Minibinder design against a DUF6894 family protein

The target is a DUF6894 family protein from Hyphomicrobiales.

Target sequence: MSDTPHSQEDAFGLPPQPPSRRFYFDISDGEKLIVDDTGLELDGLQAAQDEAVRGLSEIAKDALPDGVRRDFIVEVRDEGGRKLLRASLSLTVEKL

Starting minibinder: MEKLKRLLKKLEEALKKEGIKDYEFFSKRLKEFVKELADDEKVIGLLVGRLKYLREMAGDLNEVSEEVKELFEEFIEEFKKEVKEKLEKRKKQ

Co-folded model of the target and the binder:
């Protein structure tokens, strides 16, 4: 594998990636993995990030009653299976 | 939507009859999923995955019967169908 040039960080000159309009949102808490087989068409990666972050808070609420699940992850993939971003939420409870 | 609401009612009744721990929490969350799906202004991309996660939490916290597992699966499949139909309608608008 070749090293990435220090002065070229994909800022310019690279052909535009075909826009991935469909994103897949995989959910994990370290024990369960829910693979998204539906997907959602969105206007870009920022929209996918916003959806992943919003979903994290709801996922944490779904684990609250008796769970000790403290690390939640949503991983966003494109239609080709390329992993684009990972959003995580960590909750810590400390009895004093 | 009518079938989904009937399945929701069946699932809630089965969960209550089994005496699952935190029934009120799960009942409320299931209702919220249906309400969120019905809201035309909501982004619904993680709804199916979130619902599947809720099913896993119910199963982890409780030893649910095969009847409940089957109702959950039936509800999730109908929910997924409604999600796909709604997404298809949005694309055509």
């Amino acid at each position: 594998m070749s090293d990435t040039p220090h002065s070229q960080e994909d800022a310019f000159g690279l052909p535009p990636q075909p826009p991935s309009r469909r994103f897949y949102f995989d959910i994990s808490d370290g024990e369960k993995l829910i693979v998204d087989d539906t997907g959602l068409e969105l206007d870009g990666l920022q929209a996918a990030q916003d959806e992943a972050v919003r979903g994290l808070s709801e996922i944490a609420k779904d684990a609250l009653p008796d769970g000790v699940r403290r690390d939640f992850i949503v991983e966003v993939r494109d239609e080709g299976g390329r992993k684009l971003l990972r959003a995580s939420l960590s909750l810590t409870v400390e009895k004093l | 939507m009518e079938k989904l609401k009937r399945l929701l009612k069946k699932l809630e009744e089965a969960l209550k009859k089994e005496g699952i721990k935190d029934y009120e929490f799960f009942s409320k969350r299931l209702k919220e999923f249906v309400k969120e799906l019905a809201d035309d202004e909501k982004v619904i991309g993680l709804l199916v995955g979130r619902l599947k996660y809720l099913r896993e939490m119910a199963g982890d916290l409780n030893e649910v019967s095969e009847e409940v597992k089957e109702l959950f699966e039936e509800f999730i499949e109908e929910f997924k169908k409604e999600v796909k139909e709604k997404l298809e309608k949005r694309k055509k608008q």

All structures and mutation effects described here come from computation, and none has been measured in an experiment.

1. What does L54Y+K91Q do to the starting design, which serves as the first parent? The variant is predicted to diminish binding and is dropped. In the binder's helix 3, Y54 only grazes target D62, as leucine did. In helix 4, Q91 still packs against target E41, but a hydrogen bond replaces lysine's salt bridge. These modest contact changes do not show which mutation is responsible.

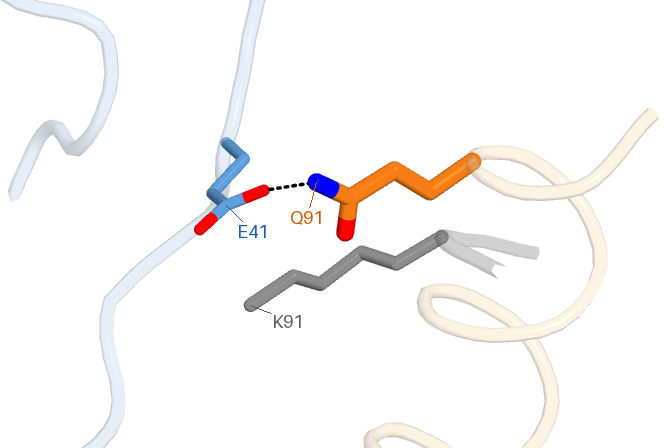
K91Q is shown beside target E41, with the old side chain in gray, the new one in orange and target residues in blue. These views use one predicted model apiece and draw its polar contacts as dashes; the text follows the consensus of the predictions, so the two can differ.

2. How does R50N+K91Q compare with the parent? It is expected to reduce affinity sharply, so the parent stays. Binder R50, in helix 3, packs against target E58 and pairs with its charge. The short, neutral N50 merely brushes target I27, G55, E58 and I59, Q91 hardly reaches target E41, and the binder shifts position. Losing arginine's reach and charge is a plausible cause, although the variant does not isolate it.

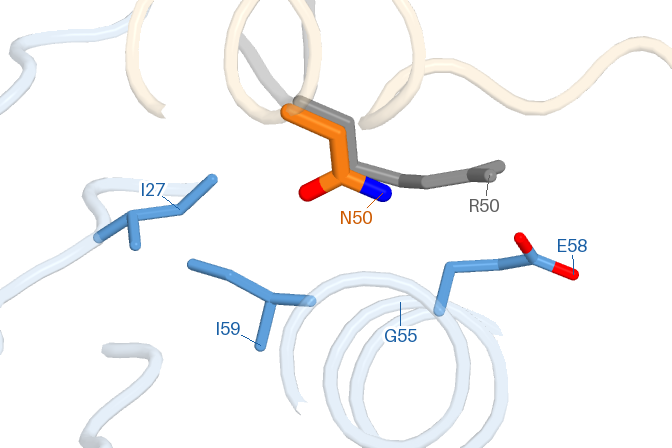
R50N is shown with target I27, G55, E58 and I59.

3. What is the effect of R29K+K80N? Predicted binding is about the same, and neither mutation is kept. In the binder's helix 2, K29 preserves the salt bridge to target D62, packs against it and adds a hydrogen bond to the backbone of target K61. In helix 4, N80 exchanges lysine's salt bridge to target D37 for a hydrogen bond to target T38. Binder Y53 also loses contact with target I34. The exchanges may each be harmless, or they may offset one another.

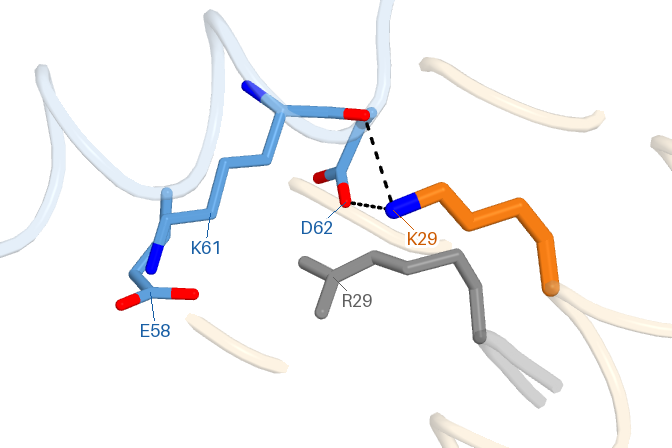
R29K is shown with target E58, K61 and D62.

4. How does M57Q, in the binder's helix 3, fare? It is predicted to boost binding, and the variant becomes the parent. Methionine packs against target A63. Glutamine keeps that contact and hydrogen-bonds to the backbone of target D62 and L64, where a helix gives way to a loop. Backbone groups are often free at helix ends, which probably favors an amide here. Binder F25 and F26 gain packing on target A63 and L64, respectively, and binder R29 bonds to the backbone of target K61, while binder K84 leaves target T38.

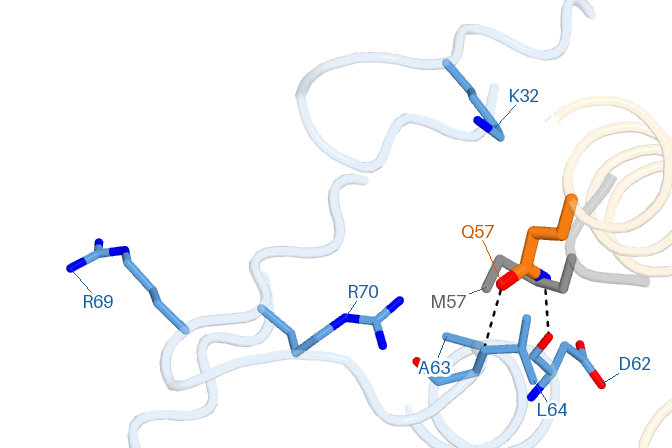
M57Q is shown with target K32, D62, A63, L64, R69 and R70.

5. What happens with L46R+R50Y, both in helix 3? The predicted effect is strongly negative, and the variant is discarded. In the parent, binder L46 sits among target F25, I27, E51, G55, I59 and V74, while binder R50 packs on target E58, I59 and D62 and forms a salt bridge with D62. The variant cannot be placed reliably, so its contacts are unknown. Putting a charge into a largely hydrophobic pocket and removing one from an acidic surface could both be costly.

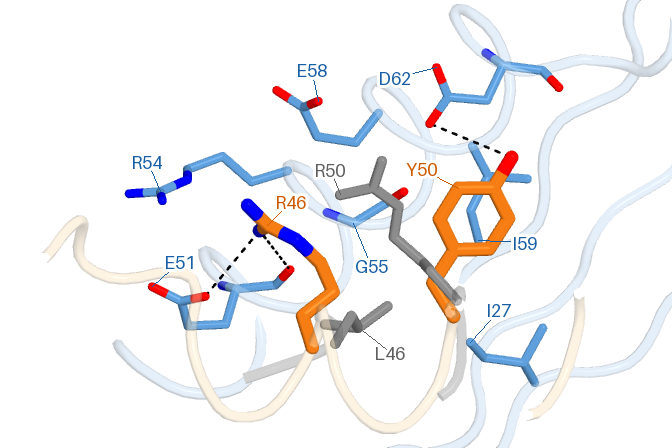
L46R+R50Y is shown with target I27, E51, R54, G55, E58, I59 and D62.

6. What does K80G do in the binder's helix 4? It is predicted to impair binding severely and is not carried forward. Lysine forms a salt bridge with target D37, whereas the glycine variant yields no dependable bound structure. That bridge is an incomplete explanation, because the variant containing K80N also lacks it and matches its parent. Glycine may instead destabilize the helix, or fail to supply the substitute polar contact that asparagine offers.

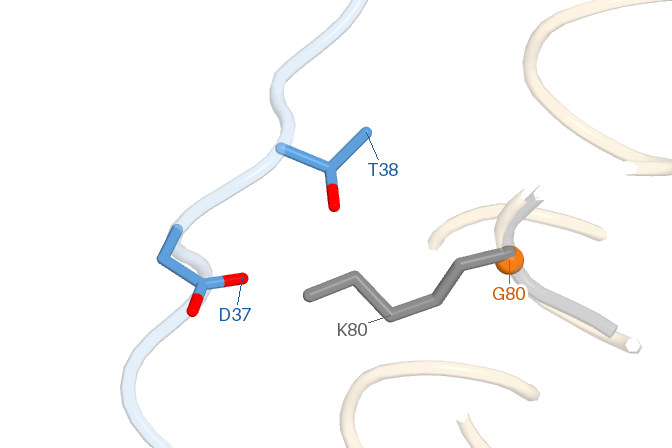
K80G is shown near target D37 and T38, with the variant laid onto the parent's pose.

7. What follows from A58V+L87E? This variant is expected to enhance affinity and becomes the parent, retaining M57Q. Binder position 58, in helix 3, has no consistent target contact with either side chain. In helix 4, E87 keeps leucine's packing on target L40 and adds a salt bridge to target R22 and a hydrogen bond to the backbone of target E41. These additions seem to outweigh the nearby negative charge of E41, though an indirect contribution from V58 cannot be excluded.

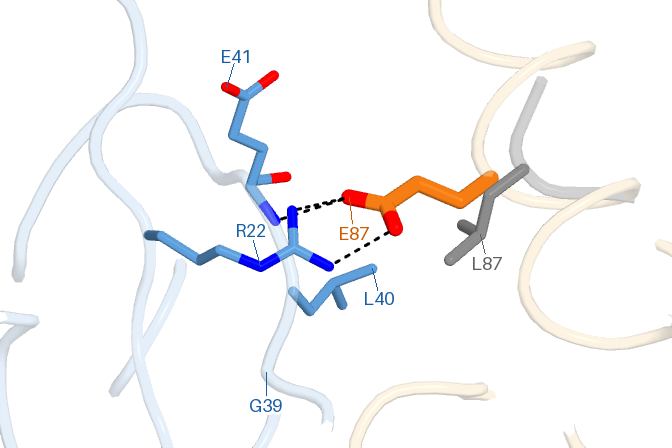
L87E is shown with target R22, G39, L40 and E41.

8. How does E36A+G45S affect the design? The predicted effect is negative, and the parent stands. In the binder's helix 2, A36 removes a like-charge approach to target E58, which would ordinarily help. In the loop before helix 3, S45 packs on target F25 and L40 but lacks glycine's backbone hydrogen bond to target E51. Binder V43 comes away from target E51 and R54, while binder I44 gains packing on E51. Serine may be rearranging a loop that suits glycine, but neither mutation is tested alone.

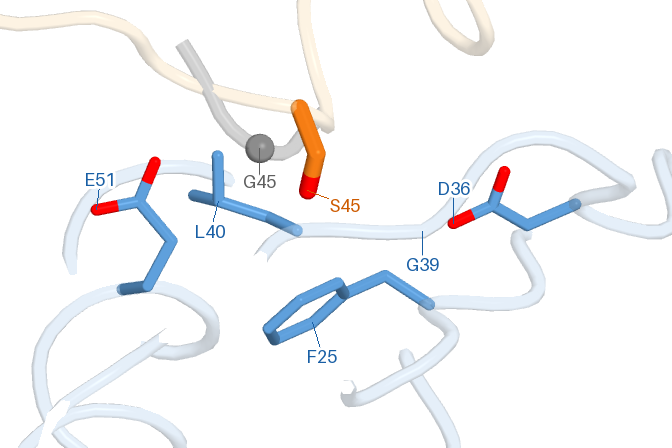
G45S is shown with target F25, D36, G39, L40 and E51.

9. What is the result of F33N+Y53V? A large reduction in affinity is expected, and both mutations are dropped. In the binder's helix 2, N33 loses phenylalanine's packing on target D62. In helix 3, Y53 hydrogen-bonds to target D29 and packs against target D29, K32, A63 and F72, whereas V53 only skims target I27 and I34. Binder D22, F25 and R29 lose some packing too. Shrinking both aromatic residues probably leaves the interface underfilled, with the share of each unknown.

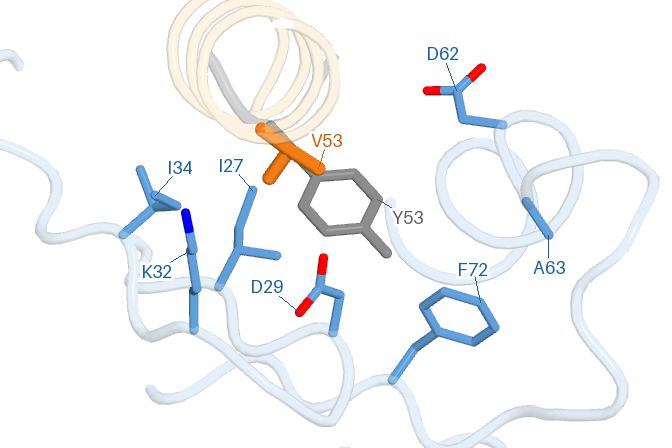
Y53V is shown with target I27, D29, K32, I34, D62, A63 and F72.

10. What does K91R do near the end of helix 4? Predicted affinity is essentially unchanged, so lysine stays. Binder R91 reproduces the packing and salt bridge with target E41, as suits another long, positive side chain. Lysine's proximity to the positive target R22 disappears without evident benefit.

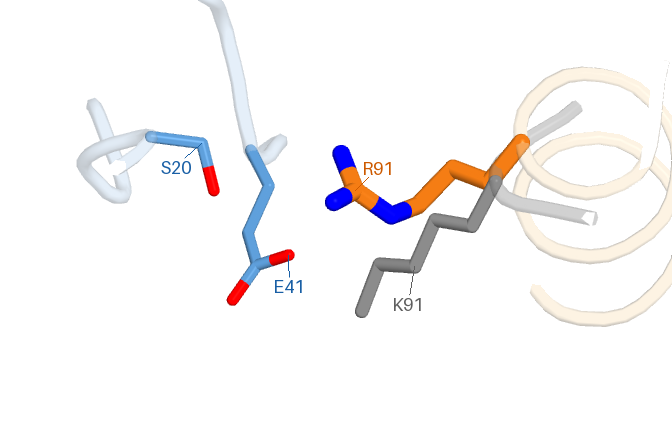
K91R is shown with target S20 and E41.

11. How does L46I+Y53L compare with the parent? The predicted effect is neutral, and the variant is not adopted. Binder I46 still packs on target F25, I27, G55 and I59, though no longer on E51 or V74. Binder L53 gives up the hydrogen bond but packs on target I27, D29, K32 and I34, and binder R50 loses its packing on target D62. Both new side chains appear large and hydrophobic enough to occupy these sites.

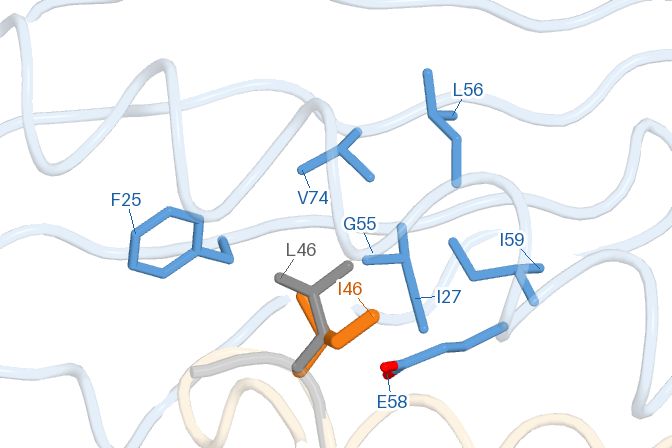
L46I is shown with target F25, I27, G55, L56, E58, I59 and V74.

12. What comes of D22W+R50N? The pair is predicted to diminish binding greatly, leaving the parent in place. In a binder loop, W22 packs on target P65 and D66, where aspartate touched L64. Binder N50 loses arginine's salt bridges to target E58 and D62 and makes only glancing contacts, and binder F25 and F33 lose some packing. Every variant replacing R50 fares badly, which points to that position, although each carries another mutation.

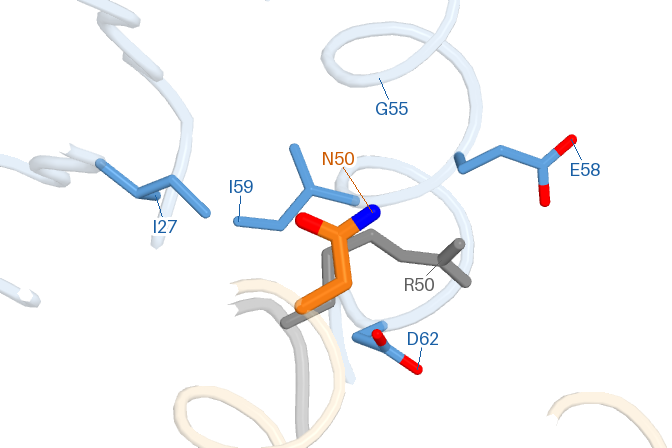
R50N is shown with target I27, G55, E58, I59 and D62.

13. What does Y53L do alone? No appreciable change in binding is predicted, and tyrosine is retained. Binder L53 packs on target I27, D29 and I34, giving up the hydrogen bond to D29 and the contacts with K32, A63 and F72. Binder E56 gains a salt bridge to target K32, while binder R50 loses one to target E58. Tyrosine's hydroxyl thus looks dispensable when enough packing remains, which the shorter valine may not provide.

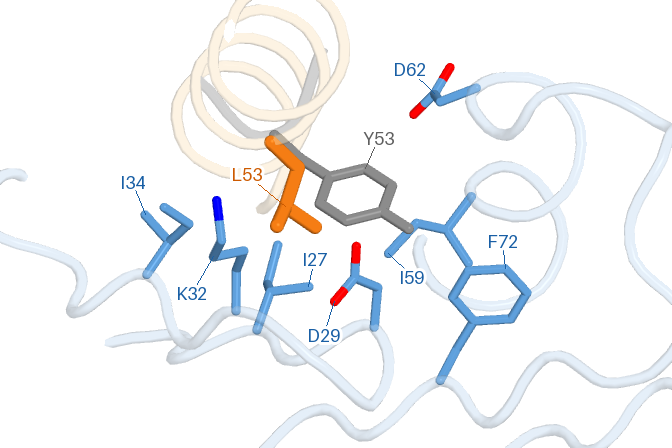
Y53L is shown with target I27, D29, K32, I34, I59, D62 and F72.

14. How does D22L, in the loop before helix 2, fare? Affinity is expected to stay level, so the parent is unchanged. Binder L22 packs on target P65, whereas aspartate packs on L64. Binder Q57 gains packing on target L64, but binder F25 leaves target D62 and binder R50 loses its bridge to target E58. Added hydrophobicity here seems to rearrange contacts without a net gain.

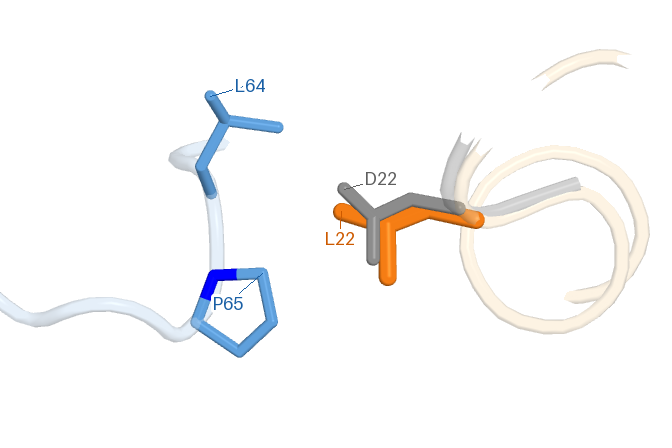
D22L is shown with target L64 and P65.

15. What is the effect of D22E+E41L, both in binder loops? Binding is predicted to hold steady, and neither mutation is kept. Binder E22 retains aspartate's charge and its packing on target L64. Binder E41 only brushes target R54, and leucine there makes no lasting contact. Binder R50 again loses its bridge to target E58. Both mutated positions appear peripheral.

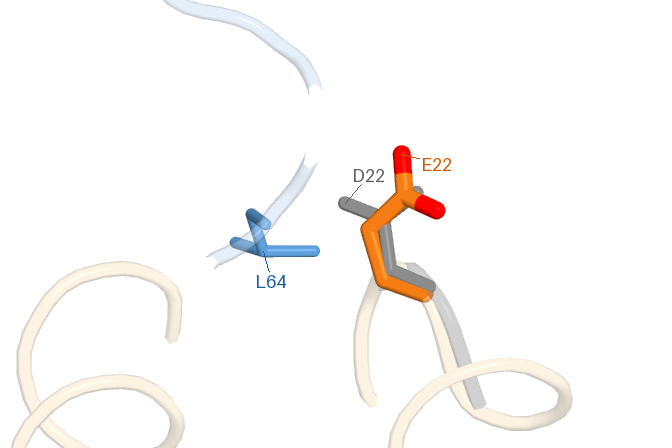
D22E is shown with target L64.

16. What happens with K91L? The predicted effect is negligible, and lysine remains. Binder L91 packs against target E41, losing both the salt bridge and the like-charge approach to target R22. Those changes may cancel. A positive charge seems unnecessary here in this parent, which cautions against blaming the earlier K91Q variants' results on that lost bridge.

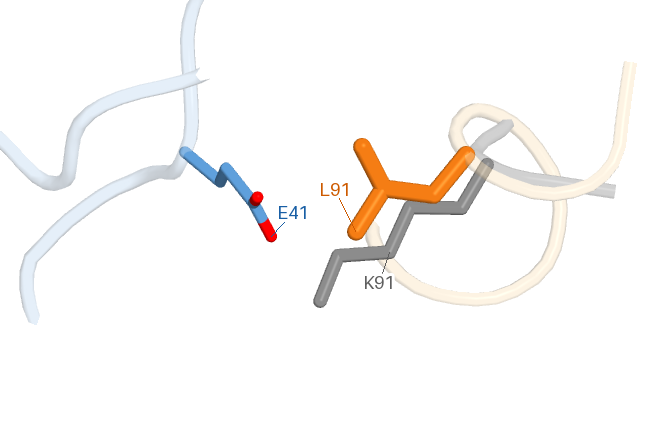
K91L is shown with target E41.

17. How does F25W, in the binder's helix 2, compare? It is expected to leave affinity much as it is and is not adopted. Tryptophan packs against target D62, A63, L64 and P65, just as phenylalanine does. This stretch apparently accommodates the larger ring but offers it no further partners.

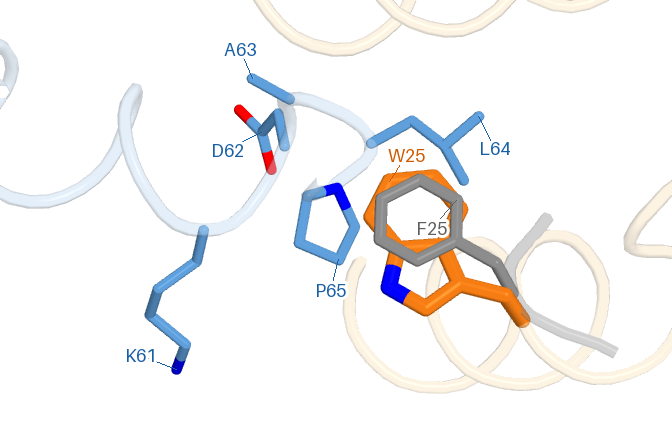
F25W is shown with target K61, D62, A63, L64 and P65.

The best design overall is variant 7, carrying M57Q+A58V+L87E. It is predicted to improve binding greatly over the start, and its interface is modelled with confidence.

Final sequence: MEKLKRLLKKLEEALKKEGIKDYEFFSKRLKEFVKELADDEKVIGLLVGRLKYLREQVGDLNEVSEEVKELFEEFIEEFKKEVKEKEEKRKKQ

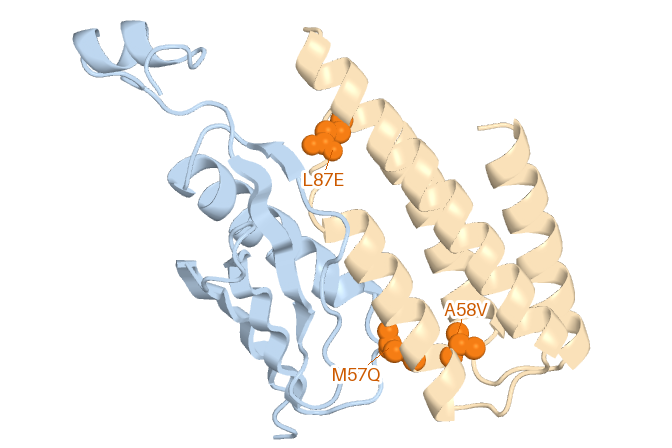
The whole final complex is shown with the target in pale blue, the binder in pale orange and the side chains that differ from the start as orange spheres.

The predictions favor a binder whose helix 3 carries the center of the interface. Binder position 46 suits leucine or isoleucine against target F25, I27, G55 and I59. Position 50 favors arginine beside target E58 and D62, and position 53 needs the bulk of tyrosine or leucine near target D29. The clearest isolated gain comes from glutamine at 57, which reaches the backbone of target D62 and L64.

Around this center, the predictions favor glutamate at binder position 87 facing target R22, tested only together with V58. They support lysine or perhaps asparagine at 80, a positive residue at 29, and aromatics at 25 and 33 along the end of the target's helix. Binder positions 22 and 91 tolerate several side chains without gain.

The predictions argue most directly against glycine at binder position 80. On evidence from paired mutations, they also disfavor replacing R50, putting a charge at 46, shrinking F33 and Y53 together, and disturbing the G45 loop whose backbone bonds to target E51.